# Designing a minibinder for a TubC docking domain protein

The target is the TubC N-terminal docking domain-containing protein from Rubrobacter xylanophilus, possibly just one domain of it: MHDGQEGAALRQLLEDAGFRRVERGSGKVYWEEPESGRLLSEEAAVKRLRKEGERRLREAGWEPSGSEEGYWSSPESGRLYPWYAALGLLNAGESP

The starting design is a 91-residue minibinder: PKKFREILKEIKDPKERKEYVRKILKERGFIPLDEDDLDFFSELILDIAESGNIEEYFKPDSPEYIALKRGYKESGIIEEFKRILEELLGQ

Folding the sequences together gives this model.
């Protein structure tokens, strides 16, 4: 199920990670990967964002949920967040 | 024999349509860097097929084309993709 709020958050995270948005007149959005310069579908860009983001979350002490796919617990509070929300908090230097 | 666009119209599900294009690219000898590459070019063919304008995509000042050339430089992938695209869409 598509979530407009989730989609906006994901696109902001992509931009924060250095991906550059490329739009066609049709409204289709592609993403230029930093460093390589390759163009990626949004699905592929998000998968790469998630892989690197989850690596960063683990390095920062976040723990993946064993019972809820895609959720991560804050090292400071133990609260659960979906991976993209956790990544946003990590980027901001927070773990509430 | 049915034309590529006619076959696409018969496939209603967007995911099935994309998978069909992925198979066609492979059958035509397109050699992607990886699966994400194949995914991107398959979506691009579908987008251009809906727009009906191959020439507009390959304009020198097109942002998509500029980014494509930057990412693939002198690999030959862009020329091979363009050849396949023109064969499939009749331009």
């Amino acid at each position: 199920m598509h979530d407009g709020q989730e989609g906006a958050a994901l696109r902001q995270l992509l931009e924060d990670a250095g991906f550059r948005r490329v739009e066609r007149g049709s409204g289709k959005v592609y993403w230029e990967e930093p460093e390589s310069g390759r163009l990626l579908s949004e699905e592929a860009a998000v998968k790469r964002l998630r892989k690197e983001g989850e690596r960063r979350l683990r390095e920062a002490g976040w723990e993946p949920s064993g019972s809820e796919e895609g959720y991560w617990s804050s090292p400071e509070s133990g609260r659960l967040y979906p991976w993209y929300a956790a990544l946003g908090l990590l980027n901001a230097g927070e773990s509430p | 024999p049915k034309k590529f666009r006619e076959i696409l119209k018969e496939i209603k599900d967007p995911k099935e349509r994309k998978e069909y294009v992925r198979k066609i690219l492979k059958e035509r000898g397109f050699i992607p860097l990886d699966e994400d590459d194949l995914d991107f070019f398959s979506e691009l063919i579908l987008d251009i097929a809906e727009s009906g304008n191959i020439e507009e995509y390959f304009k020198p000042d097109s942002p998509e084309y500029i980014a494509l050339k930057r990412g693939y430089k002198e690999s030959g992938i862009i020329e091979e993709f363009k050849r396949i695209l023109e064969e499939l869409l009749g331009q």

The target's site spans strands bearing Arg20, Val22, Tyr30, Glu32, Arg38, Leu39 and Leu40, loops bearing Arg24, Lys28, Ser36 and Ser41, and a helical stretch with Glu43, Ala44, Lys47 and Arg48. The binder faces it mainly with helices 3 and 5 and the loop before helix 3.

Structures and outcomes alike are computed, not measured, with effects on binding inferred from the interfaces of modelled complexes. Each candidate is built from and compared with the baseline, the best design so far.

## 1. Binder position 47

What happens when aspartate 47, in helix 3, changes to tyrosine?

Predicted affinity decreases. Asp47 lies against the target's Arg24 and Lys28, forming a salt bridge with Arg24 and a hydrogen bond to Ser26. With tyrosine, the binder has no reliable placement. A bulky, neutral ring probably suits this positively charged loop less well than a carboxylate does.

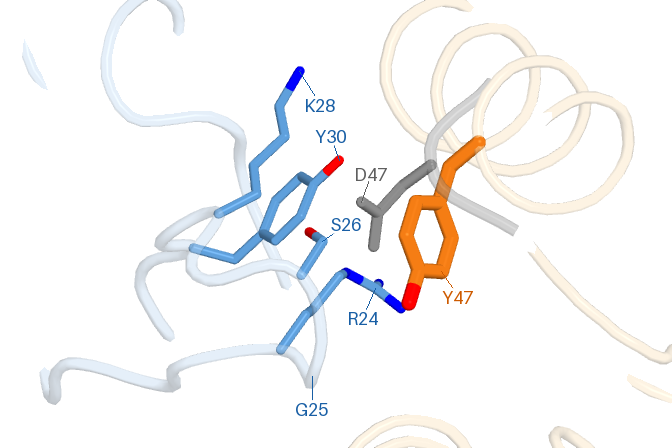
Aspartate 47 to tyrosine beside the target's Arg24, Ser26, Lys28 and Tyr30, with the old side chain gray, the new one orange and target residues blue. Here and below, any dashes link polar atoms that lie close in one sampled model; only those that persist from model to model count as bonds in the text.

## 2. Binder position 47

How does the design respond to changing aspartate 47 to glycine?

Again predicted affinity decreases, and the complex is uncertain. Glycine cannot crowd the target, but it offers no side chain to Arg24 or Ser26 and tends to loosen helices. Since a large and a tiny replacement both lose, the missing carboxylate is the likeliest shared cause.

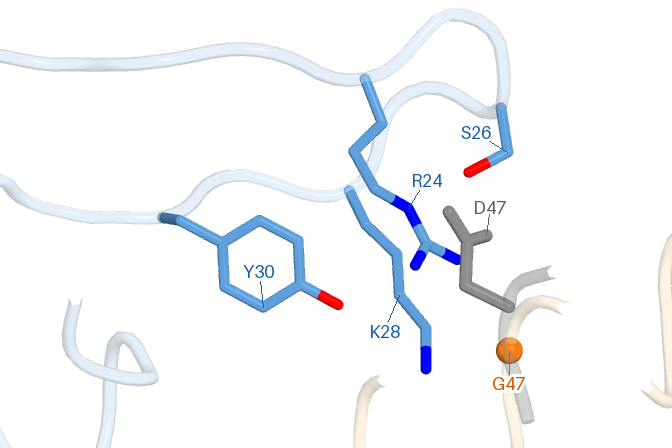
Aspartate 47 to glycine, with the target's Arg24, Ser26, Lys28 and Tyr30.

## 3. Binder position 34

What follows from changing aspartate 34, in the loop before helix 3, to proline?

The result is a decrease in predicted affinity. Asp34 forms salt bridges with the target's Arg38 and Arg48, while the proline version finds no dependable binding position. Proline restricts the backbone and, perhaps more importantly, has no charge to offer these arginines.

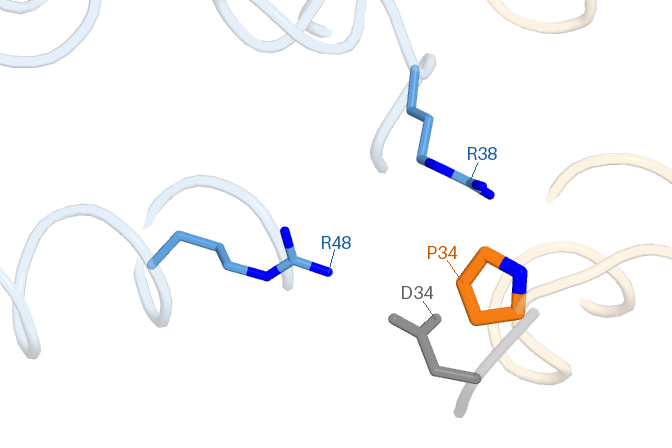
Aspartate 34 to proline near the target's Arg38 and Arg48.

## 4. Binder position 72

What is the effect of changing tyrosine 72, in helix 5, to tryptophan?

Predicted affinity increases, and this candidate becomes the baseline. Tyr72 only grazes the target's Arg38, whereas Trp72 rests against both Arg38 and Leu39. The broader ring plausibly helps by covering the leucine and the arginine's long side chain.

Elsewhere, the binder's Asp36 gains contact with the target's Leu40, and its Tyr57 meets and hydrogen-bonds to the target's Arg24. The binder's Leu68 loosens its hold on the target's Leu39.

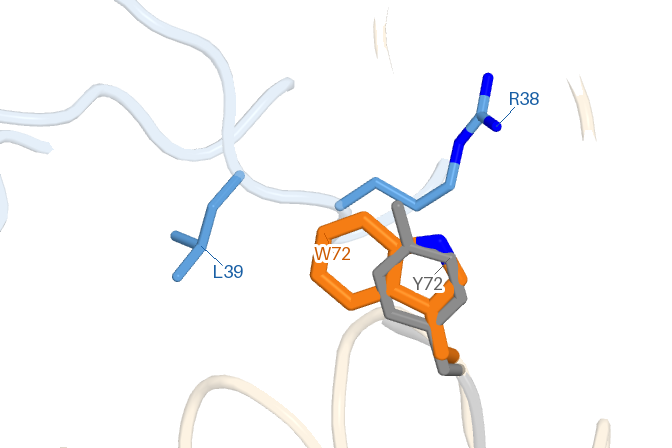
Tyrosine 72 to tryptophan beside the target's Arg38 and Leu39.

## 5. Binder position 36

How does changing aspartate 36, in helix 3, to glutamate turn out?

Predicted affinity decreases sharply. Asp36 nestles against the target's Leu40, Ala44 and Arg48 and makes salt bridges with Lys47 and Arg48. Glutamate keeps the charge, yet gives no trustworthy complex. Its extra methylene may push the carboxylate beyond the spot where it fits.

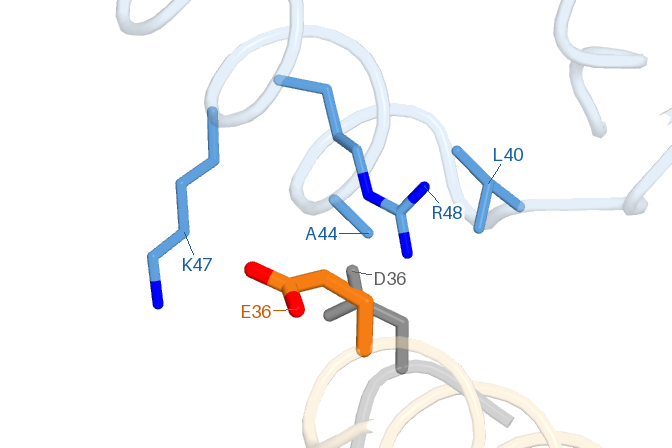
Aspartate 36 to glutamate among the target's Leu40, Ala44, Lys47 and Arg48.

## 6. Binder position 34

What does changing aspartate 34 to tyrosine do?

It brings a large decrease in predicted affinity, and the binder's placement becomes uncertain. Like proline, tyrosine cannot reproduce the salt bridges to the target's Arg38 and Arg48. Lost charge could explain both results, with the ring's bulk perhaps adding to the cost here.

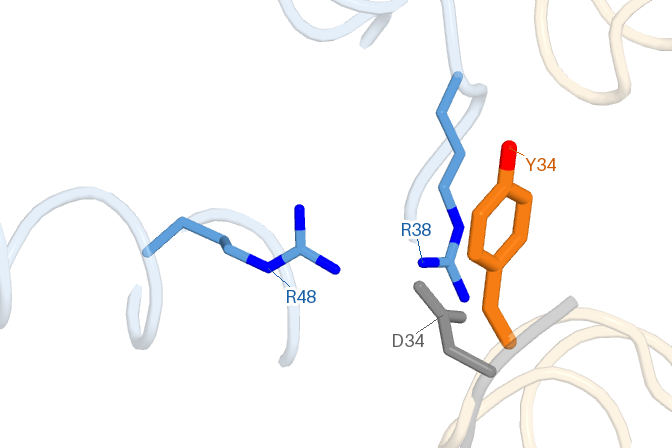
Aspartate 34 to tyrosine near the target's Arg38 and Arg48.

## 7. Binder positions 43 and 68

What happens when glutamate 43 changes to arginine in helix 3, together with leucine 68 to threonine in helix 5?

Predicted affinity decreases steeply. In the baseline, the binder's Glu43 sits near the target's own Glu43, and Leu68 lightly brushes the target's Leu39. Arginine would remove that like-charge pairing, but no credible complex emerges. It might be repelled by the target's nearby Lys28, or threonine might weaken helix 5. The effects cannot be separated.

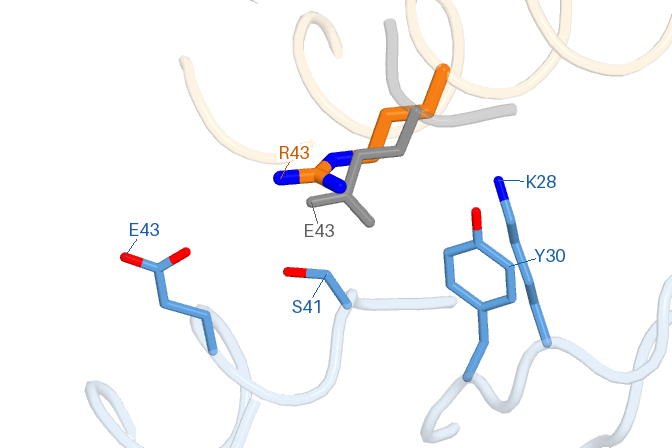
The binder's glutamate 43 to arginine, with the target's Lys28, Tyr30, Ser41 and Glu43.

## 8. Binder position 73

How does the design fare with lysine 73, in a loop, changed to tyrosine?

There is a decrease in predicted affinity. Lys73 makes only glancing contact with the target's Ser36, yet with tyrosine the binding arrangement is unresolved. So little contact does not explain the loss.

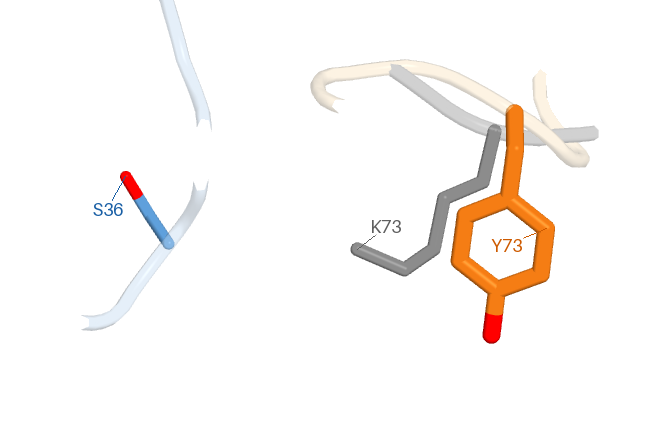
Lysine 73 to tyrosine near the target's Ser36.

## 9. Binder position 39

What comes of changing aspartate 39, in helix 3, to threonine?

Predicted affinity decreases. Asp39 hydrogen-bonds to the target's Ser41, and the threonine version cannot be placed with confidence. Threonine can form hydrogen bonds too, but it is shorter, uncharged and branched near the backbone, so it may miss the serine or sit poorly in the helix.

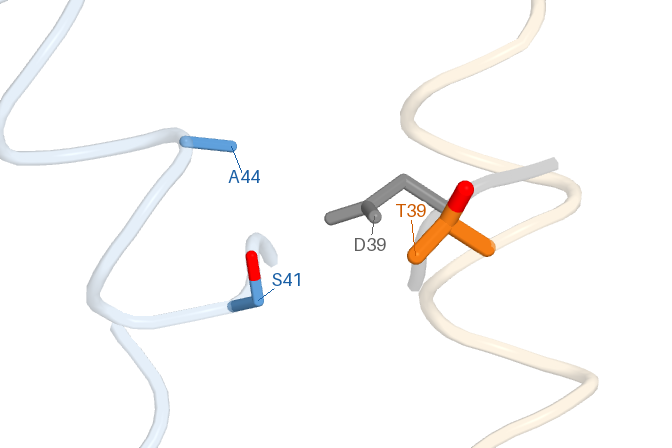
Aspartate 39 to threonine beside the target's Ser41 and Ala44.

## 10. Binder position 70

What is the result of changing arginine 70, in helix 5, to tryptophan?

A large decrease in predicted affinity follows. Arg70 forms a salt bridge with the target's Glu32, although it also lies near the like-charged Arg20. Tryptophan yields no well-defined complex, suggesting that the pairing with Glu32 is worth more than relief from that repulsion.

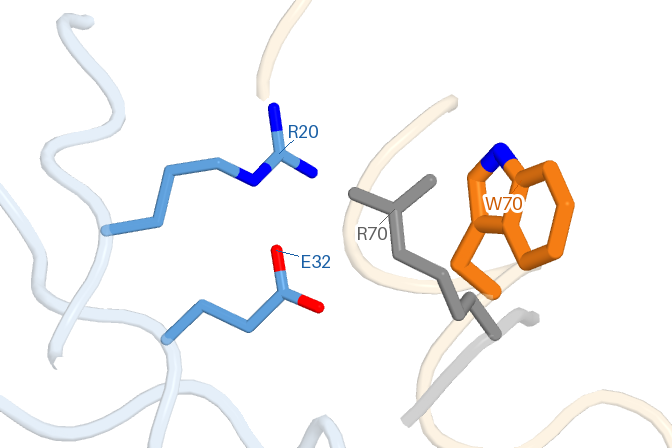
Arginine 70 to tryptophan near the target's Arg20 and Glu32.

## 11. Binder position 36

What happens on changing aspartate 36 to proline?

Predicted affinity decreases greatly, and the model cannot settle on a binding position. Proline has no carboxylate for the target's Lys47 and Arg48, and it may also distort helix 3.

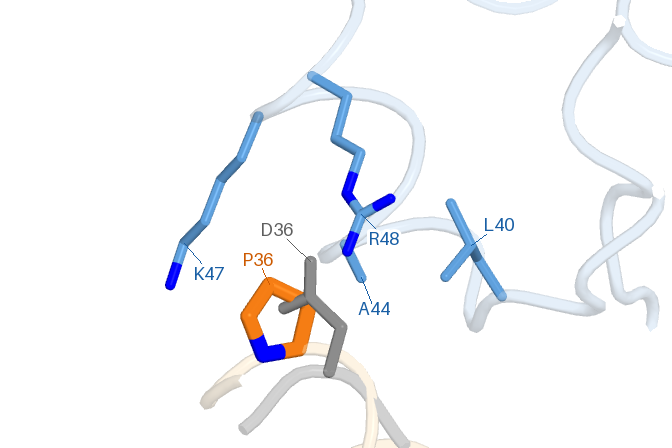
Aspartate 36 to proline, with the target's Leu40, Ala44, Lys47 and Arg48.

## 12. Binder position 36

How does the design respond to changing aspartate 36 to histidine?

Here too the decrease in predicted affinity is large, with no reliable complex. Histidine is polar but bulkier and not negatively charged. Together with glutamate and proline, it suggests that the spot beside the target's Ala44, Lys47 and Arg48 needs both aspartate's charge and its short reach.

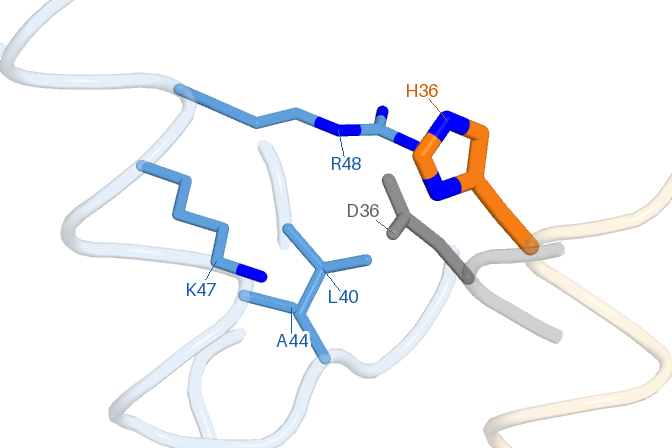
Aspartate 36 to histidine among the target's Leu40, Ala44, Lys47 and Arg48.

## 13. Binder position 40

What is the effect of changing phenylalanine 40, in helix 3, to valine?

Predicted affinity increases, making this the new baseline. Val40 touches the same target residues as Phe40: Tyr30, Leu39 and Leu40. The differences lie elsewhere, as the binder's Glu43 now lies against the target's Lys28 and Tyr30 and forms a salt bridge with Lys28. Removing the rigid ring may let helix 3 seat differently while keeping the patch covered.

In exchange, the binder's Asp36 leaves the target's Leu40, and the target's Arg24 loses its contact with the binder's Leu44 and its salt bridge with Asp47.

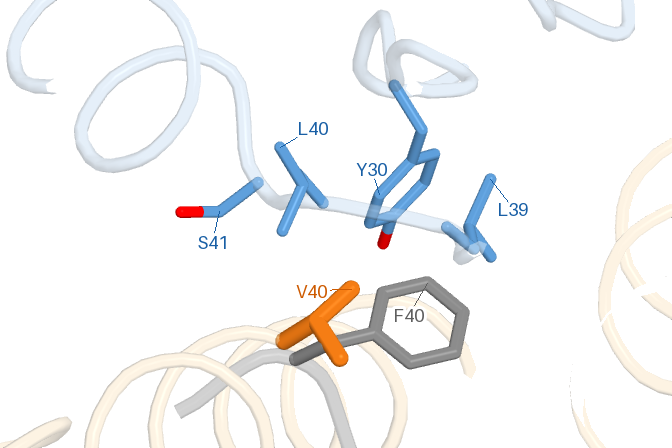
Phenylalanine 40 to valine beside the target's Tyr30, Leu39, Leu40 and Ser41.

## 14. Binder positions 40 and 70

What follows from changing valine 40 to tryptophan along with arginine 70 to lysine?

Predicted affinity decreases sharply, and the binding arrangement is uncertain. Tryptophan may be too large for Val40's place against the target's Tyr30, Leu39 and Leu40. Lysine keeps the positive charge but may not reproduce Arg70's close contact and salt bridge with the target's Glu32. Either change, or both, could be responsible.

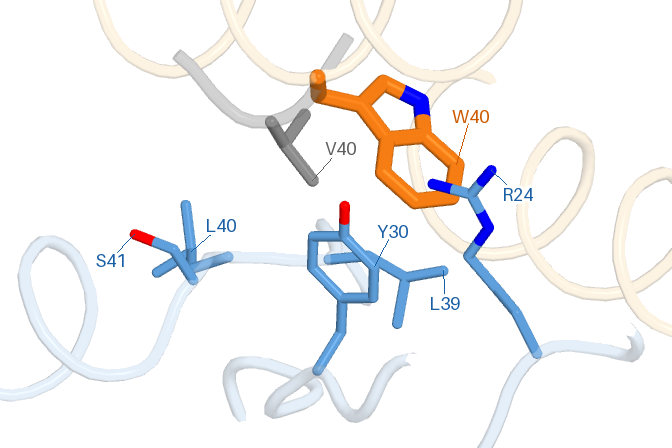
Valine 40 to tryptophan, with the target's Arg24, Tyr30, Leu39, Leu40 and Ser41.

## 15. Binder positions 34 and 70

What happens when aspartate 34 to lysine is combined with arginine 70 to lysine?

The pair causes a large decrease in predicted affinity and leaves no dependable complex. Lys34 brings a positive charge to where aspartate pairs with the target's Arg38 and Arg48, so repulsion is plausible. Lys70 may also engage the target's Glu32 less well, but it is never tested alone, so its share is unknown.

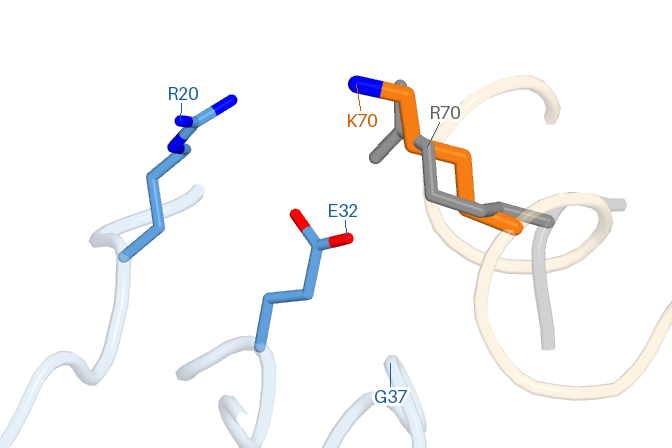
Arginine 70 to lysine near the target's Arg20, Glu32 and Gly37.

## 16. Binder position 64

How does changing glutamate 64, in helix 5, to proline turn out?

Predicted affinity decreases steeply. Glu64 makes a salt bridge with the target's Arg24 and leans on Tyr30, whereas the proline version has no secure placement. The lost charge is a likely cause, and a second proline directly after the binder's Pro63 may also strain the helix.

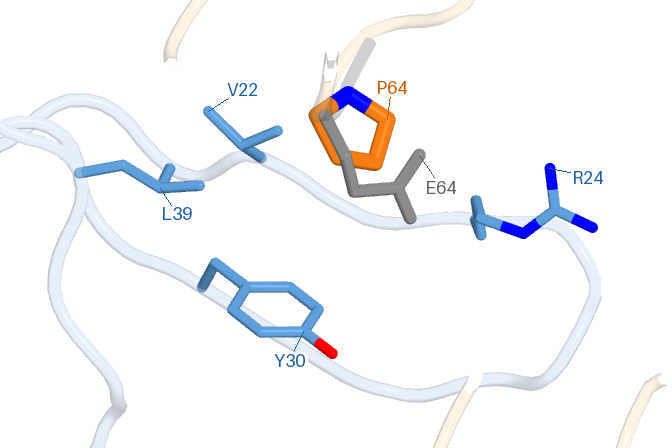
Glutamate 64 to proline, with the target's Val22, Arg24, Tyr30 and Leu39.

## 17. Binder position 59

What does changing lysine 59, in the loop after helix 4, to alanine do?

It increases predicted affinity, and the change is carried forward. Neither lysine nor alanine makes lasting contact with the target, but the binder's Glu56 now rests against the target's Arg24. The benefit seems indirect: removing a positive charge may free Glu56 or ease the approach to a basic surface.

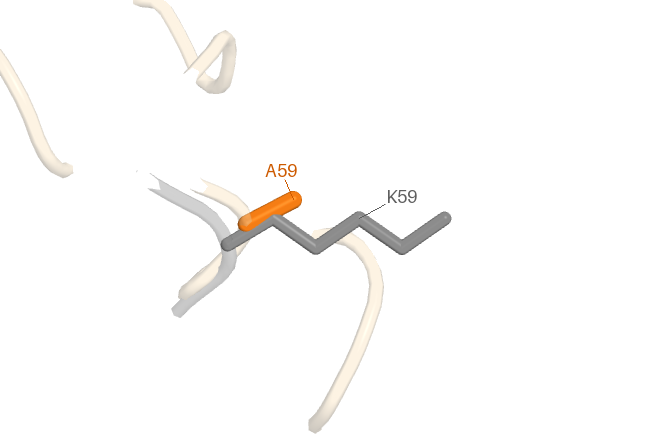
Lysine 59 to alanine, with no target residue close enough to be drawn.

## 18. Binder positions 40 and 43

What comes of changing valine 40 to methionine together with glutamate 43 to leucine?

Predicted affinity increases, and both changes enter the baseline. Met40 keeps valine's contacts with the target's Tyr30, Leu39 and Leu40. Leu43 gives up glutamate's salt bridge with the target's Lys28, but still lies against Lys28 and Tyr30, and its backbone now hydrogen-bonds to Tyr30.

Elsewhere, the binder's Leu44 adds a backbone hydrogen bond to the target's Tyr30, its Asp47 pairs with Lys28, and its Ala67 meets Leu39. Lost are the salt bridges from the binder's Lys18 and Asp37 to the target's Glu43 and Arg38, respectively, and the hydrogen bond from the binder's Asp39 to Ser41. A snugger nonpolar fit around Tyr30 may outweigh these losses, though neither change can be credited alone.

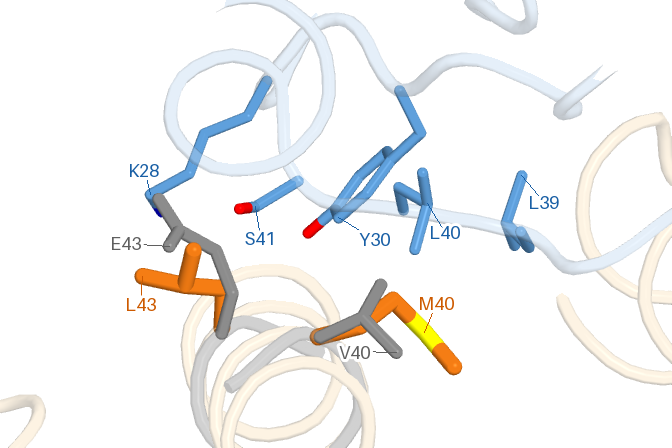
Valine 40 to methionine and glutamate 43 to leucine, with the target's Lys28, Tyr30, Leu39, Leu40 and Ser41.

## 19. Binder position 63

What happens when proline 63, in helix 5, changes to arginine?

Predicted affinity decreases greatly. Pro63 skims the target's Val22, Glu23 and Arg24, while Arg63 skims only Val22. The binder's Leu43 and Asp47 lose, respectively, their packing and salt bridge with the target's Lys28, and its Glu56 no longer packs against Arg24. The binder's Asp37 regains its salt bridge with Arg38 and its Glu64 moves against Arg24, but these gains fall short. Positive charge near the target's Arg24, or the loss of proline's rigidity, may shift the binder.

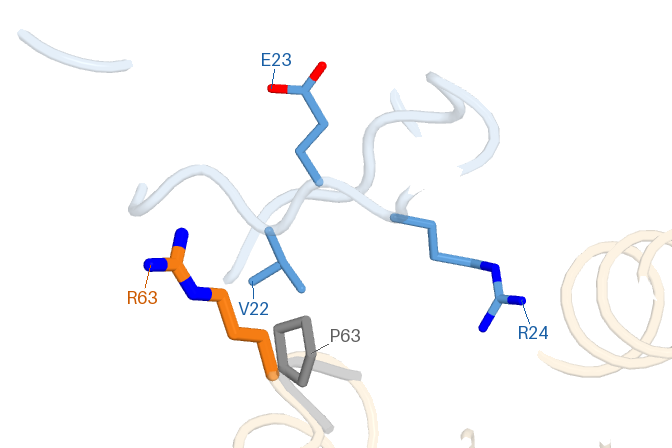
Proline 63 to arginine beside the target's Val22, Glu23 and Arg24.

## The overall best design

Candidate 18 is the best: PKKFREILKEIKDPKERKEYVRKILKERGFIPLDEDDLDMFSLLILDIAESGNIEEYFAPDSPEYIALKRGWKESGIIEEFKRILEELLGQ

It carries phenylalanine 40 to methionine, glutamate 43 to leucine, lysine 59 to alanine and tyrosine 72 to tryptophan. Its predicted affinity is far higher than the starting design's, and its interface is modelled with confidence.

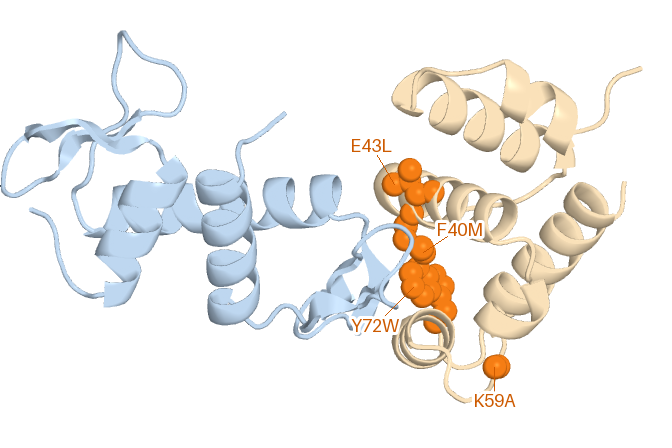
The whole final complex, with the target pale blue, the binder pale orange and side chains that differ from the start as orange spheres.

## What this target wants from a binder

The predictions favor a nonpolar center ringed by acidic side chains. Over the target's Tyr30, Leu39 and Leu40, binder position 40 does best with a nonaromatic hydrophobic residue: valine, or methionine alongside Leu43. The binder's Leu43 and Leu44 cover Tyr30 and hydrogen-bond to it through their backbone, while its Ala67 and Leu68 meet Leu39. At position 72, a broad tryptophan ring spans the target's Arg38 and Leu39.

Around this center, the models favor the binder's Asp34 for the target's Arg38 and Arg48, its short Asp36 for Lys47 and Arg48, its Asp47 for Lys28, and its Glu56 and Glu64 for Arg24. Binder position 70 is the exception, where arginine pairs with the target's Glu32.

The predictions argue against replacing the acids at binder positions 34, 36, 39, 47 and 64, even with another acid at 36. They also disfavor tryptophan at 70, tyrosine at 73 and arginine in place of Pro63. Added positive charge near the target's basic residues looks risky, while alanine in place of the binder's Lys59 is favored even without touching the target.